Nanobody variants against a DUF6924 domain-containing protein from Nocardia

The target is a DUF6924 domain-containing protein from Nocardia, possibly a single domain of it: MLDTVYDDTPLIRTDYSDPARWDMMRRVVTTPNEDECAAYVEFIEDRAYRNLTFDRVLDLVPANFRHRMLIVADAITMNSAELPLLCVDLETDTYGRALRVIAAELHSIENNISIVNMYFSEFIDAADGDEIFRGF

The starting nanobody, numbered sequentially along its chain, is: EVQLLESGGGEVQPGGSLRLSCAASGFTVSENIMSWYRQAPGKQREWVSVITVSGNTLYAESVKGRFTISRDNAKNTLYLQMSSLRAEDTAVYYCAKYDISELRTDLYWGQGTLVTVKP

Folding the sequences together gives this model.
């Protein structure tokens, strides 16, 4: 079970098989891009969440959870070149809908959802034909 | 084929209660994430409540303490017990099943059942 509030958007580690890929993902997510944008996330490495399947992700959400989104780094994230993270919508119109977002573009969805600047559906609509969001 | 059939809607006075039902076929309710949504005239559809596979329940702030989501595994049916109803609860209520894949989550919707709370 997650806490009700974190300092930044929670990013949950569910795949522990490759420490080097995990470290690479963290570096991509936290390094400002050419526009000085980075995602603001709190990395959650609780081994109780190891191998958690997506259908169980909503079980982690406590009552009175204060975040509009949560992020999952799973085996798909670690085994794909672009490190596609699973972003889960916790807002009212598409609650529990999820979208794969490459690590280099995580700042786009994370920043805009956290400040209530865009709807989750806008990112879904902008995803590529393979249903992965790679930027606008 | 996945089917969701909502029932139990109707007219009710403010402060009244209703129980909505969603009879499911083509899948097992207890093995899926299930939710209720609602859509008031001229508004976007909004989430009301969810019950997870493990049975954890979450509610939109506007209904917390007044609505209860539950399921009956023997009848393969999802419920929404509504109490202390207000005019702003007037809407078509939809049962939804989450269809989860490795890439995304989709929703399958029922046809809806109308709840009218009289002024």
């Amino acid at each position: 079970m997650l806490d009700t509030v974190y300092d930044d958007t929670p990013l949950i580690r569910t795949d522990y098989s490759d420490p080097a890929r995990w470290d690479m993902m963290r570096r991509v997510v936290t390094t400002p891009n050419e526009d000085e944008c980075a995602a603001y996330v709190e990395f959650i490495e609780d081994r109780a969440y190891r191998n958690l399947t997506f259908d169980r992700v909503l079980d982690l959400v406590p009552a009175n959870f204060r975040h509009r989104m949560l992020i999952v780094a799973d085996a798909i994230t670690m085994n794909s070149a672009e490190l596609p993270l699973l972003c889960v919508d916790l807002e009212t119109d598409t609650y529990g809908r999820a979208l794969r977002v490459i690590a280099a573009e995580l700042h786009s969805i994370e920043n805009n959802i956290s400040i209530v600047n865009m709807y989750f559906s806008e990112f879904i609509d902008a995803a590529d034909g393979d249903e992965i969001f790679r930027g606008f | 084929e996945v089917q969701l059939l909502e029932s139990g809607g109707g007219e009710v006075q403010p402060g009244g209660s209703l129980r909505l039902s969603c009879a499911a076929s083509g899948f097992t309710v207890s093995e899926n994430i299930m939710s209720w949504y609602r859509q008031a005239p001229g508004k976007q559809r909004e989430w009301v409540s969810v019950i997870t596979v493990s049975g954890n329940t979450l509610y939109a702030e506007s209904v917390k303490g007044r609505f209860t989501i539950s399921r009956d595994n023997a009848k393969n049916t999802l419920y929404l017990q509504m109490s202390s109803l207000r005019a702003e609860d007037t809407a078509v209520y939809y049962c939804a099943k989450y269809d989860i894949s490795e890439l995304r989550t989709d929703l399958y919707w029922g046809q809806g059942t109308l709840v009218t709370v009289k002024p």

All structures and changes in binding described here are computed, not measured.

Trial 1 is T105V: predicted binding improves over the starting design. In the binder's CDR3, Thr105 rests against the target's Phe54 and Arg97. Valine keeps both contacts, adds one with target Ala98, and forms a backbone-to-backbone hydrogen bond with that strand residue. Binder Ile33 also comes to touch Phe54. Valine has the shape of threonine with a methyl in place of the hydroxyl, which probably suits the nonpolar surface of Phe54 and Ala98. This variant becomes the current lead.

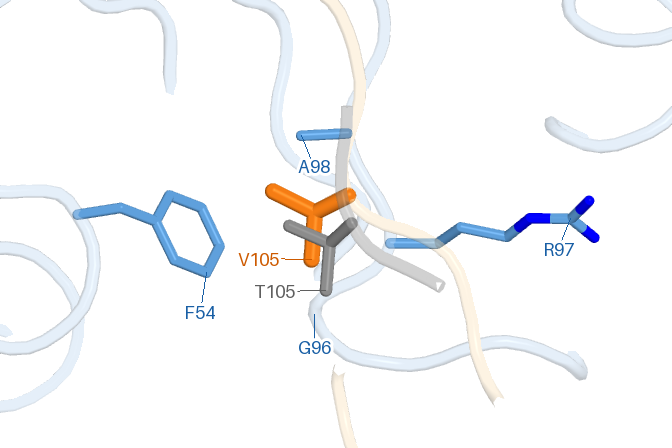
T105V beside target Phe54, Arg97 and Ala98, with the old side chain in gray, the new one in orange and target residues in blue. In every panel, a dashed line is a polar contact in that particular model; some don't hold up in repeat predictions, and the text doesn't count them.

In trial 2, N56G, applied to the current lead, is predicted to yield a looser binder. Asn56, in CDR2, only grazes the target's Asp59, and glycine does the same, so the contacts do not explain the loss. Asn56 stays.

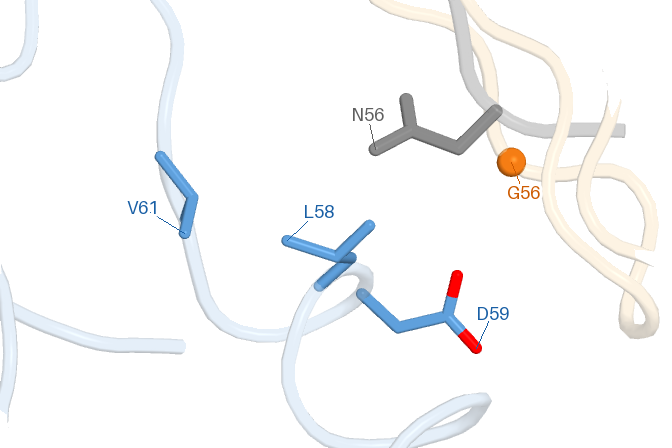
N56G with target Leu58, Asp59 and Val61.

In trial 3, variant L107I brings a predicted gain in affinity. Leu107, in CDR3, has no stable contact with the target, whereas isoleucine lies against target Thr94 and Arg97. Elsewhere, binder Ile100 picks up contact with target Asp55, and binder Val105 loses its contact with Arg97. Isoleucine branches closer to the backbone than leucine, which may put its bulk within reach of the target. L107I is carried forward.

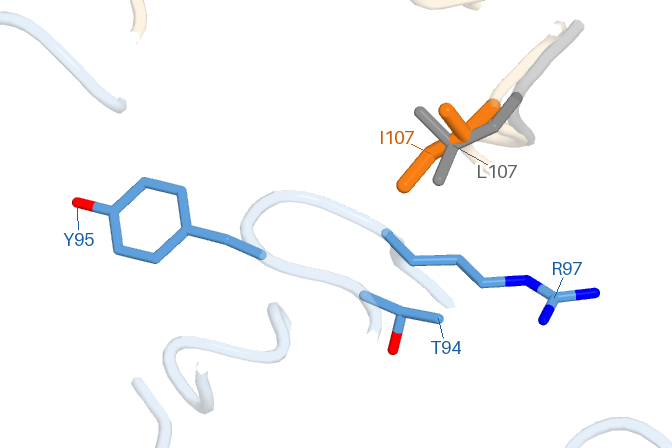
L107I with target Thr94, Tyr95 and Arg97.

In trial 4, T52H/Y98N/E102Q/L103Q is predicted to weaken binding greatly. In the current lead, Thr52 of CDR2 hydrogen-bonds to target Asp59, and Tyr98 of CDR3 to the backbone of target Tyr95. Further along CDR3, Glu102 and Leu103 bond through their backbones to target Arg100 while touching target Ile76 and Ile132, respectively. The variant cannot be placed reliably on the target, so its contacts are unknown and no one mutation can be blamed. All four are dropped.

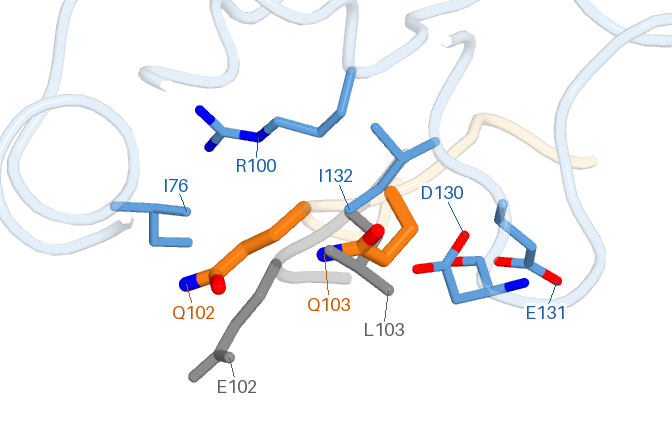
L103Q and E102Q with target Ile76, Arg100 and Ile132.

Trial 5, L58I, amounts to a large setback in predicted binding. The binder's Leu58, in CDR2, sits against target Val61. Isoleucine gives this up and only brushes the target's own Leu58 and Tyr95. Among other shifts, binder Val53 gains a backbone hydrogen bond to target Asp55, but binder Asp106 loses a salt bridge with target Arg97. The exchange that helps at position 107 thus hurts here, perhaps because a side chain branched at its beta carbon fits poorly against the Val61 loop. The current lead is unchanged.

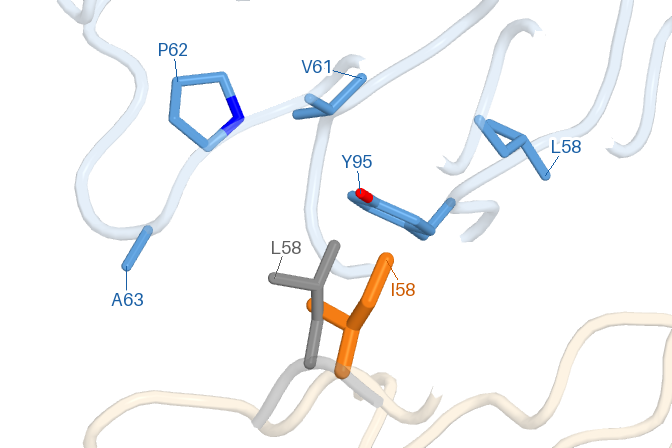
Binder mutation L58I with target Leu58, Val61, Ala63 and Tyr95.

Trial 6 is L58Q/L103Y: modelled binding improves over the current lead. Binder Gln58 replaces a nonpolar contact with a hydrogen bond to the backbone of target Val61, something an amide can offer and leucine cannot. Binder Tyr103 does what leucine did, pairing its backbone with target Arg100 and lying against Arg100 and Ile132. Binder Val53 also engages target Asp55, and a close approach between the positive charges of binder Arg104 and target Arg97 disappears, although binder Thr52 and Ile100 lose some packing. This trial alone cannot divide the credit, and both mutations are kept.

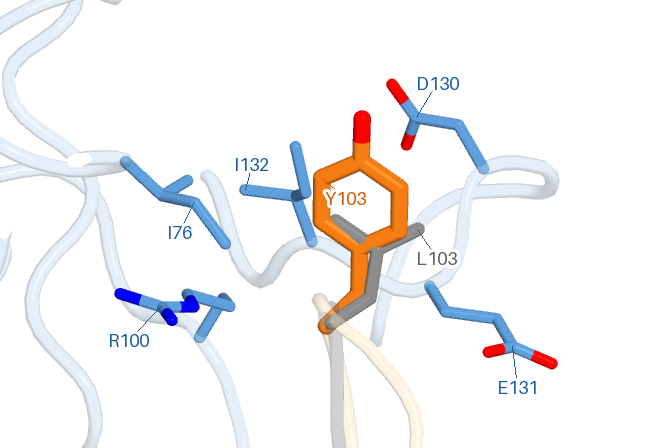
L103Y with target Arg100, Glu131 and Ile132.

In trial 7, Y98L/I100F/V105I/I107R is expected to yield a far looser binder. All four CDR3 positions touch the target in the current lead: Tyr98 at Tyr95 and Gly96, Ile100 at Phe54, Val105 at Phe54 and Ala98, and Ile107 at Thr94. The mutations remove a hydrogen-bonding hydroxyl, enlarge two side chains beside the same phenyl ring and add a positive charge near target Arg97. Any of these could matter, but there is no dependable model of the complex to decide among them. None is retained.

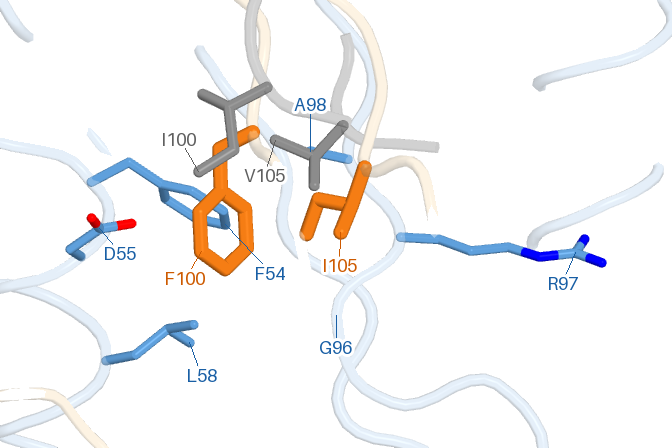
V105I and I100F with target Phe54, Asp55, Arg97 and Ala98.

In trial 8, variant V53I/Y103L shows a predicted loss of affinity. In CDR2, Ile53 still touches target Asp55 but lacks the backbone hydrogen bond that valine makes to it. Binder Leu103 preserves the contacts of tyrosine, and binder Val105 and Ile107 gain contact with target Arg97. The missing bond is a possible cause, but this pair does not separate the two mutations. Neither is adopted.

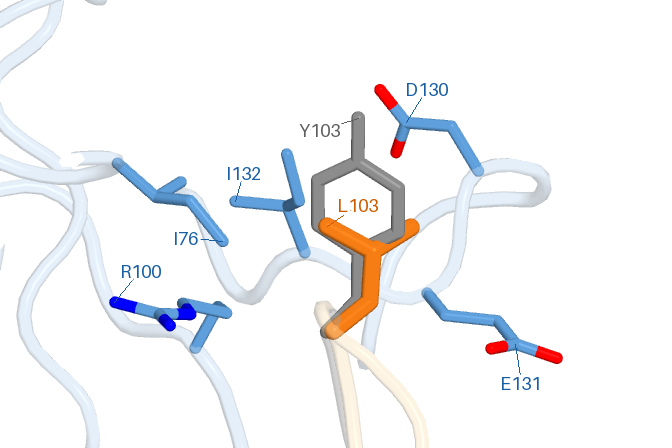
Y103L with target Ile76, Arg100 and Ile132.

In trial 9, V53I alone weakens predicted binding. This time binder Ile53 keeps both the packing and the backbone hydrogen bond with target Asp55, so a broken bond cannot be the general explanation. V53I could account for the loss in trial 8, although the contacts do not show why the extra carbon is costly. The current lead keeps Val53.

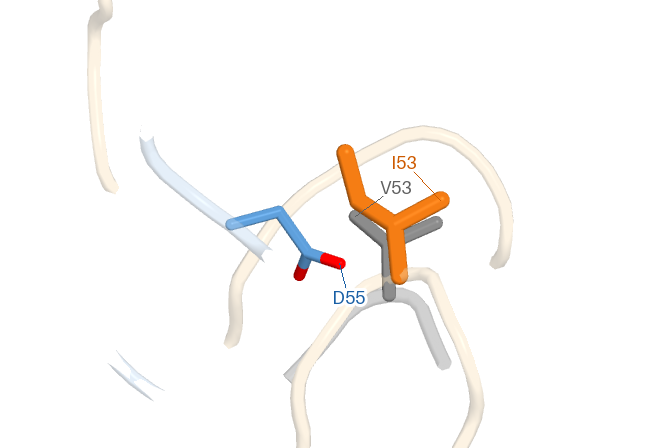
V53I with target Asp55.

Trial 10, Y103L alone, comes out as a neutral change in predicted binding. Both side chains lie against target Arg100 and Ile132, and the backbone pairing with Arg100 persists, so either large hydrophobic residue seems to serve. The result also points to L58Q as the source of the gain in trial 6. Tyr103 remains in the current lead.

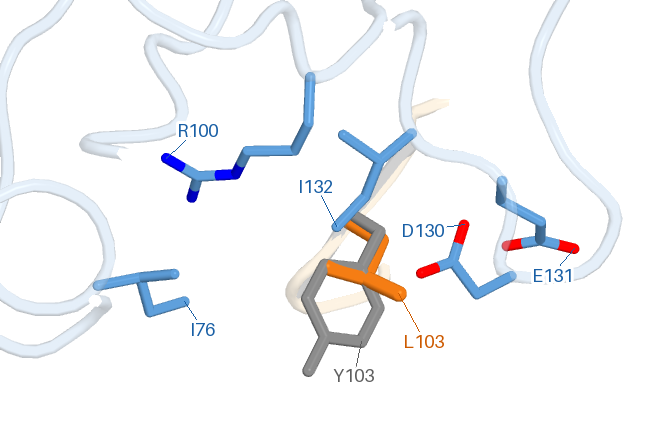
Y103L with target Arg100, Asp130, Glu131 and Ile132.

Trial 11 is V53I/E102P: computed binding deteriorates against the current lead. Binder Ile53 holds the same contacts with target Asp55 as valine. Binder Pro102 keeps the backbone hydrogen bond to target Arg100 but, unlike the longer glutamate, does not reach target Ile76. Binder Ile107 gains contact with target Arg97. Since V53I is unfavorable by itself, the effect of proline is uncertain. Both mutations are set aside.

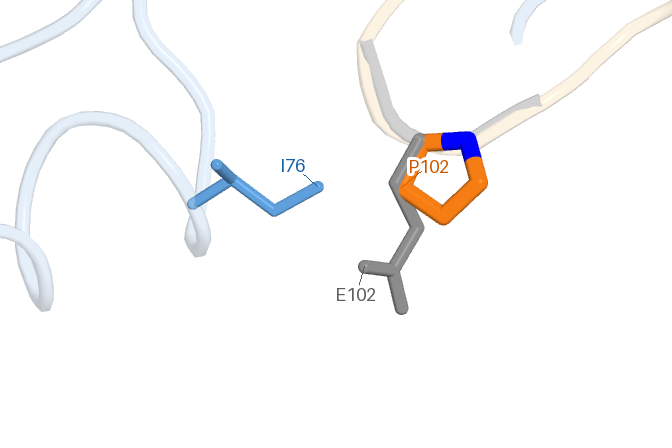
E102P with target Ile76.

In trial 12, V105T/I107L, applied to the current lead, gives a much looser binder in the prediction. Both CDR3 positions return to their starting residues. Thr105 keeps the backbone bond to target Ala98 but no longer packs against Phe54 or Ala98, and Leu107 leaves target Thr94. Both settle against target Arg97, which apparently does not compensate. Val105 and Ile107 stay.

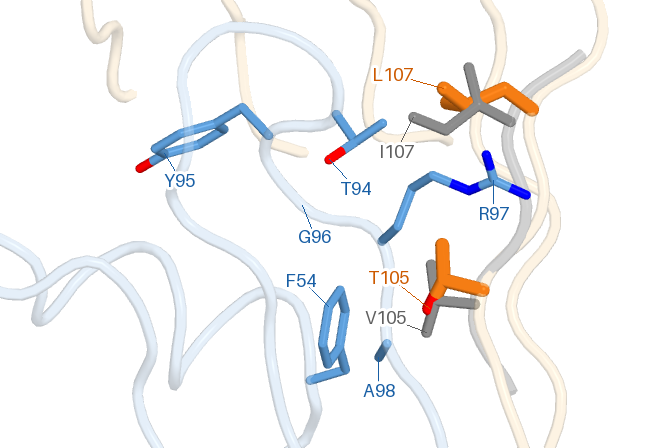
V105T and I107L with target Phe54, Thr94, Arg97 and Ala98.

In trial 13, variant I107L shows a large predicted loss of affinity. Binder Ile107 rests on target Thr94, which leucine scarcely reaches. The two residues are isomers of similar hydrophobicity, so this result and trial 3 together suggest that shape is what counts here. Ile107 is retained.

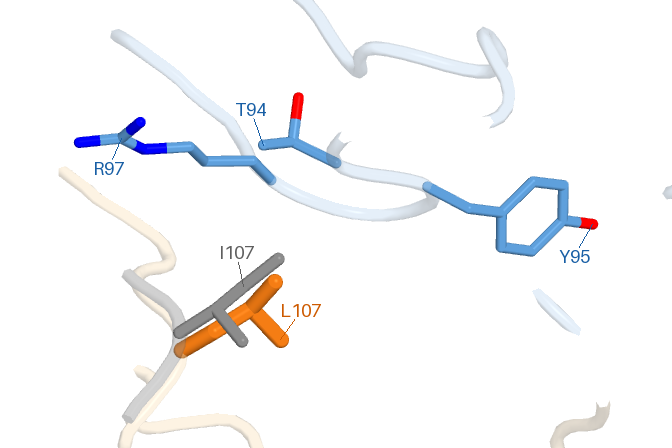
I107L with target Thr94, Tyr95 and Arg97.

In trial 14, V53I/N56G/Q58N/Y103L improves predicted binding. Binder Asn58 makes the hydrogen bond to the backbone of target Val61 with a shorter side chain than glutamine. Binder Ile53 and Leu103 preserve the existing contacts, and binder Arg104 gains one with target Leu99. Binder Gly56 gives up the packing and hydrogen bond that Asn56 by now makes with target Asp59.

Because V53I/Y103L is unfavorable in trial 8, adding N56G/Q58N is what turns the result around. A shorter amide may lose less freedom on binding, or glycine may let CDR2 adjust, but neither is isolated in this background. Mutations that are unfavorable alone, as V53I and N56G are, can evidently belong to a favorable combination. All four pass into the current lead.

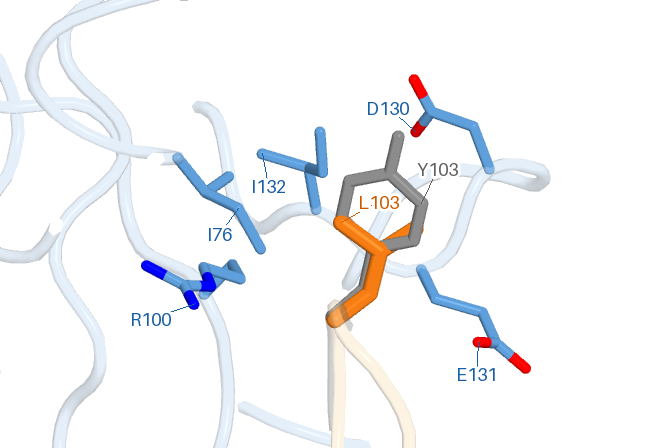
Y103L with target Ile76, Arg100, Glu131 and Ile132.

Trial 15, N58V, amounts to a major setback in expected binding. Valine has no side-chain group that can replace the hydrogen bond from binder Asn58 to the backbone of target Val61, and it only skims target Val61, Ala63 and Tyr95. As in trial 5, a nonpolar, beta-branched residue appears ill suited to this loop. Asn58 stays.

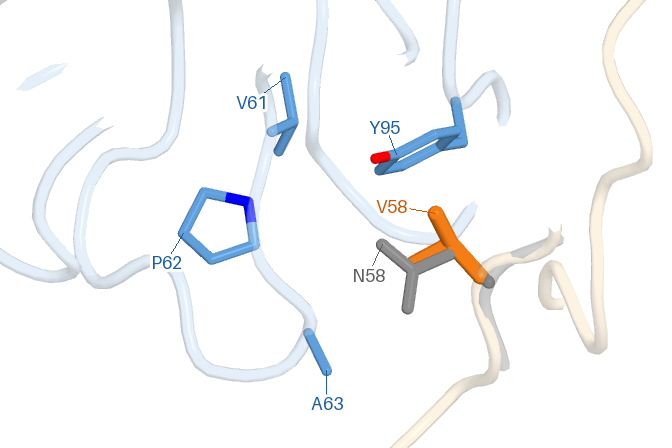
N58V with target Val61, Pro62, Ala63 and Tyr95.

In trial 16, Y98F/L103D is predicted to weaken binding sharply. Phenylalanine lacks the hydroxyl with which binder Tyr98 can bond to the backbone of target Tyr95. Aspartate puts a short, charged group where binder Leu103 lies against target Arg100 and Ile132. Either could be costly, but the variant has no reliably modelled placement and the two effects cannot be separated. Neither mutation is kept.

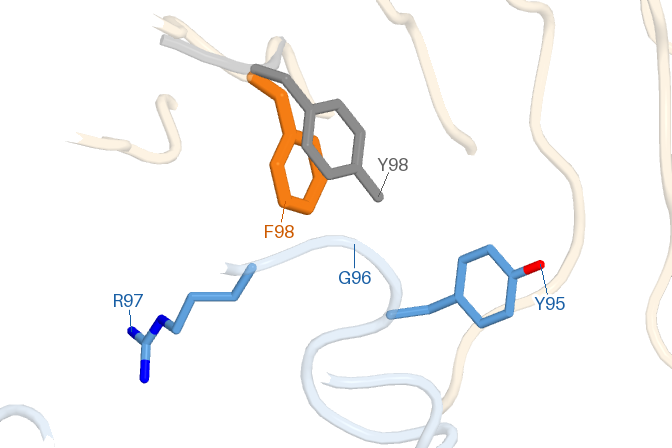
Y98F, with the variant laid onto the earlier design's pose, beside target Tyr95, Gly96 and Arg97.

The best design overall comes from trial 14. It carries V53I/N56G/L58N/T105V/L107I relative to the start, is predicted to bind far better, and has a confidently modelled interface.

Its sequence is: EVQLLESGGGEVQPGGSLRLSCAASGFTVSENIMSWYRQAPGKQREWVSVITISGGTNYAESVKGRFTISRDNAKNTLYLQMSSLRAEDTAVYYCAKYDISELRVDIYWGQGTLVTVKP

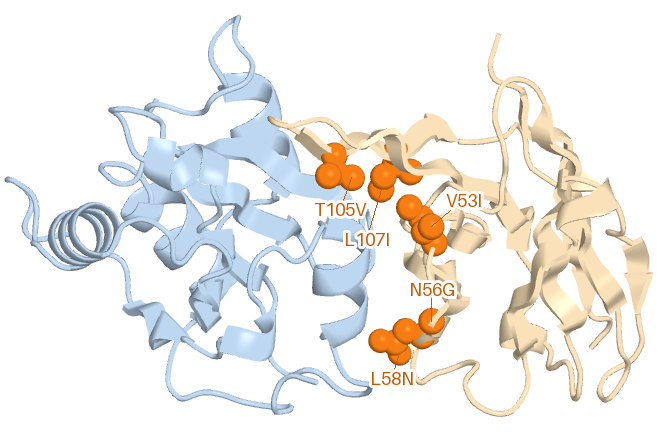
The whole final complex, with the target in pale blue, the binder in pale orange and the side chains that differ from the start as orange spheres.

Against this target, the predictions favor a CDR3 that pairs its backbone with the strand at target Ala98 and Arg100 and covers the nearby surface with well-fitted nonpolar side chains. They prefer valine to threonine at binder position 105, against target Phe54, and isoleucine to leucine at 107, against target Thr94. Position 103 accepts leucine or tyrosine against target Ile132. In CDR2, they favor an amide at position 58 that bonds to the backbone of target Val61, with asparagine alongside Ile53 and Gly56 in the best combination.

Several retained binder residues complete the modelled interface. Thr52 and Ser54 offer small polar side chains to target Asp59, Ile33 covers target Phe54 and Leu58, Tyr37 and Tyr98 bond to the backbone of target Tyr95, and Trp47 lies against target Thr92 and Tyr95. The predictions argue against isoleucine or valine at binder position 58, and against V53I or N56G made alone. They also strongly disfavor every tested combination that replaces Tyr98, although that residue is never changed by itself.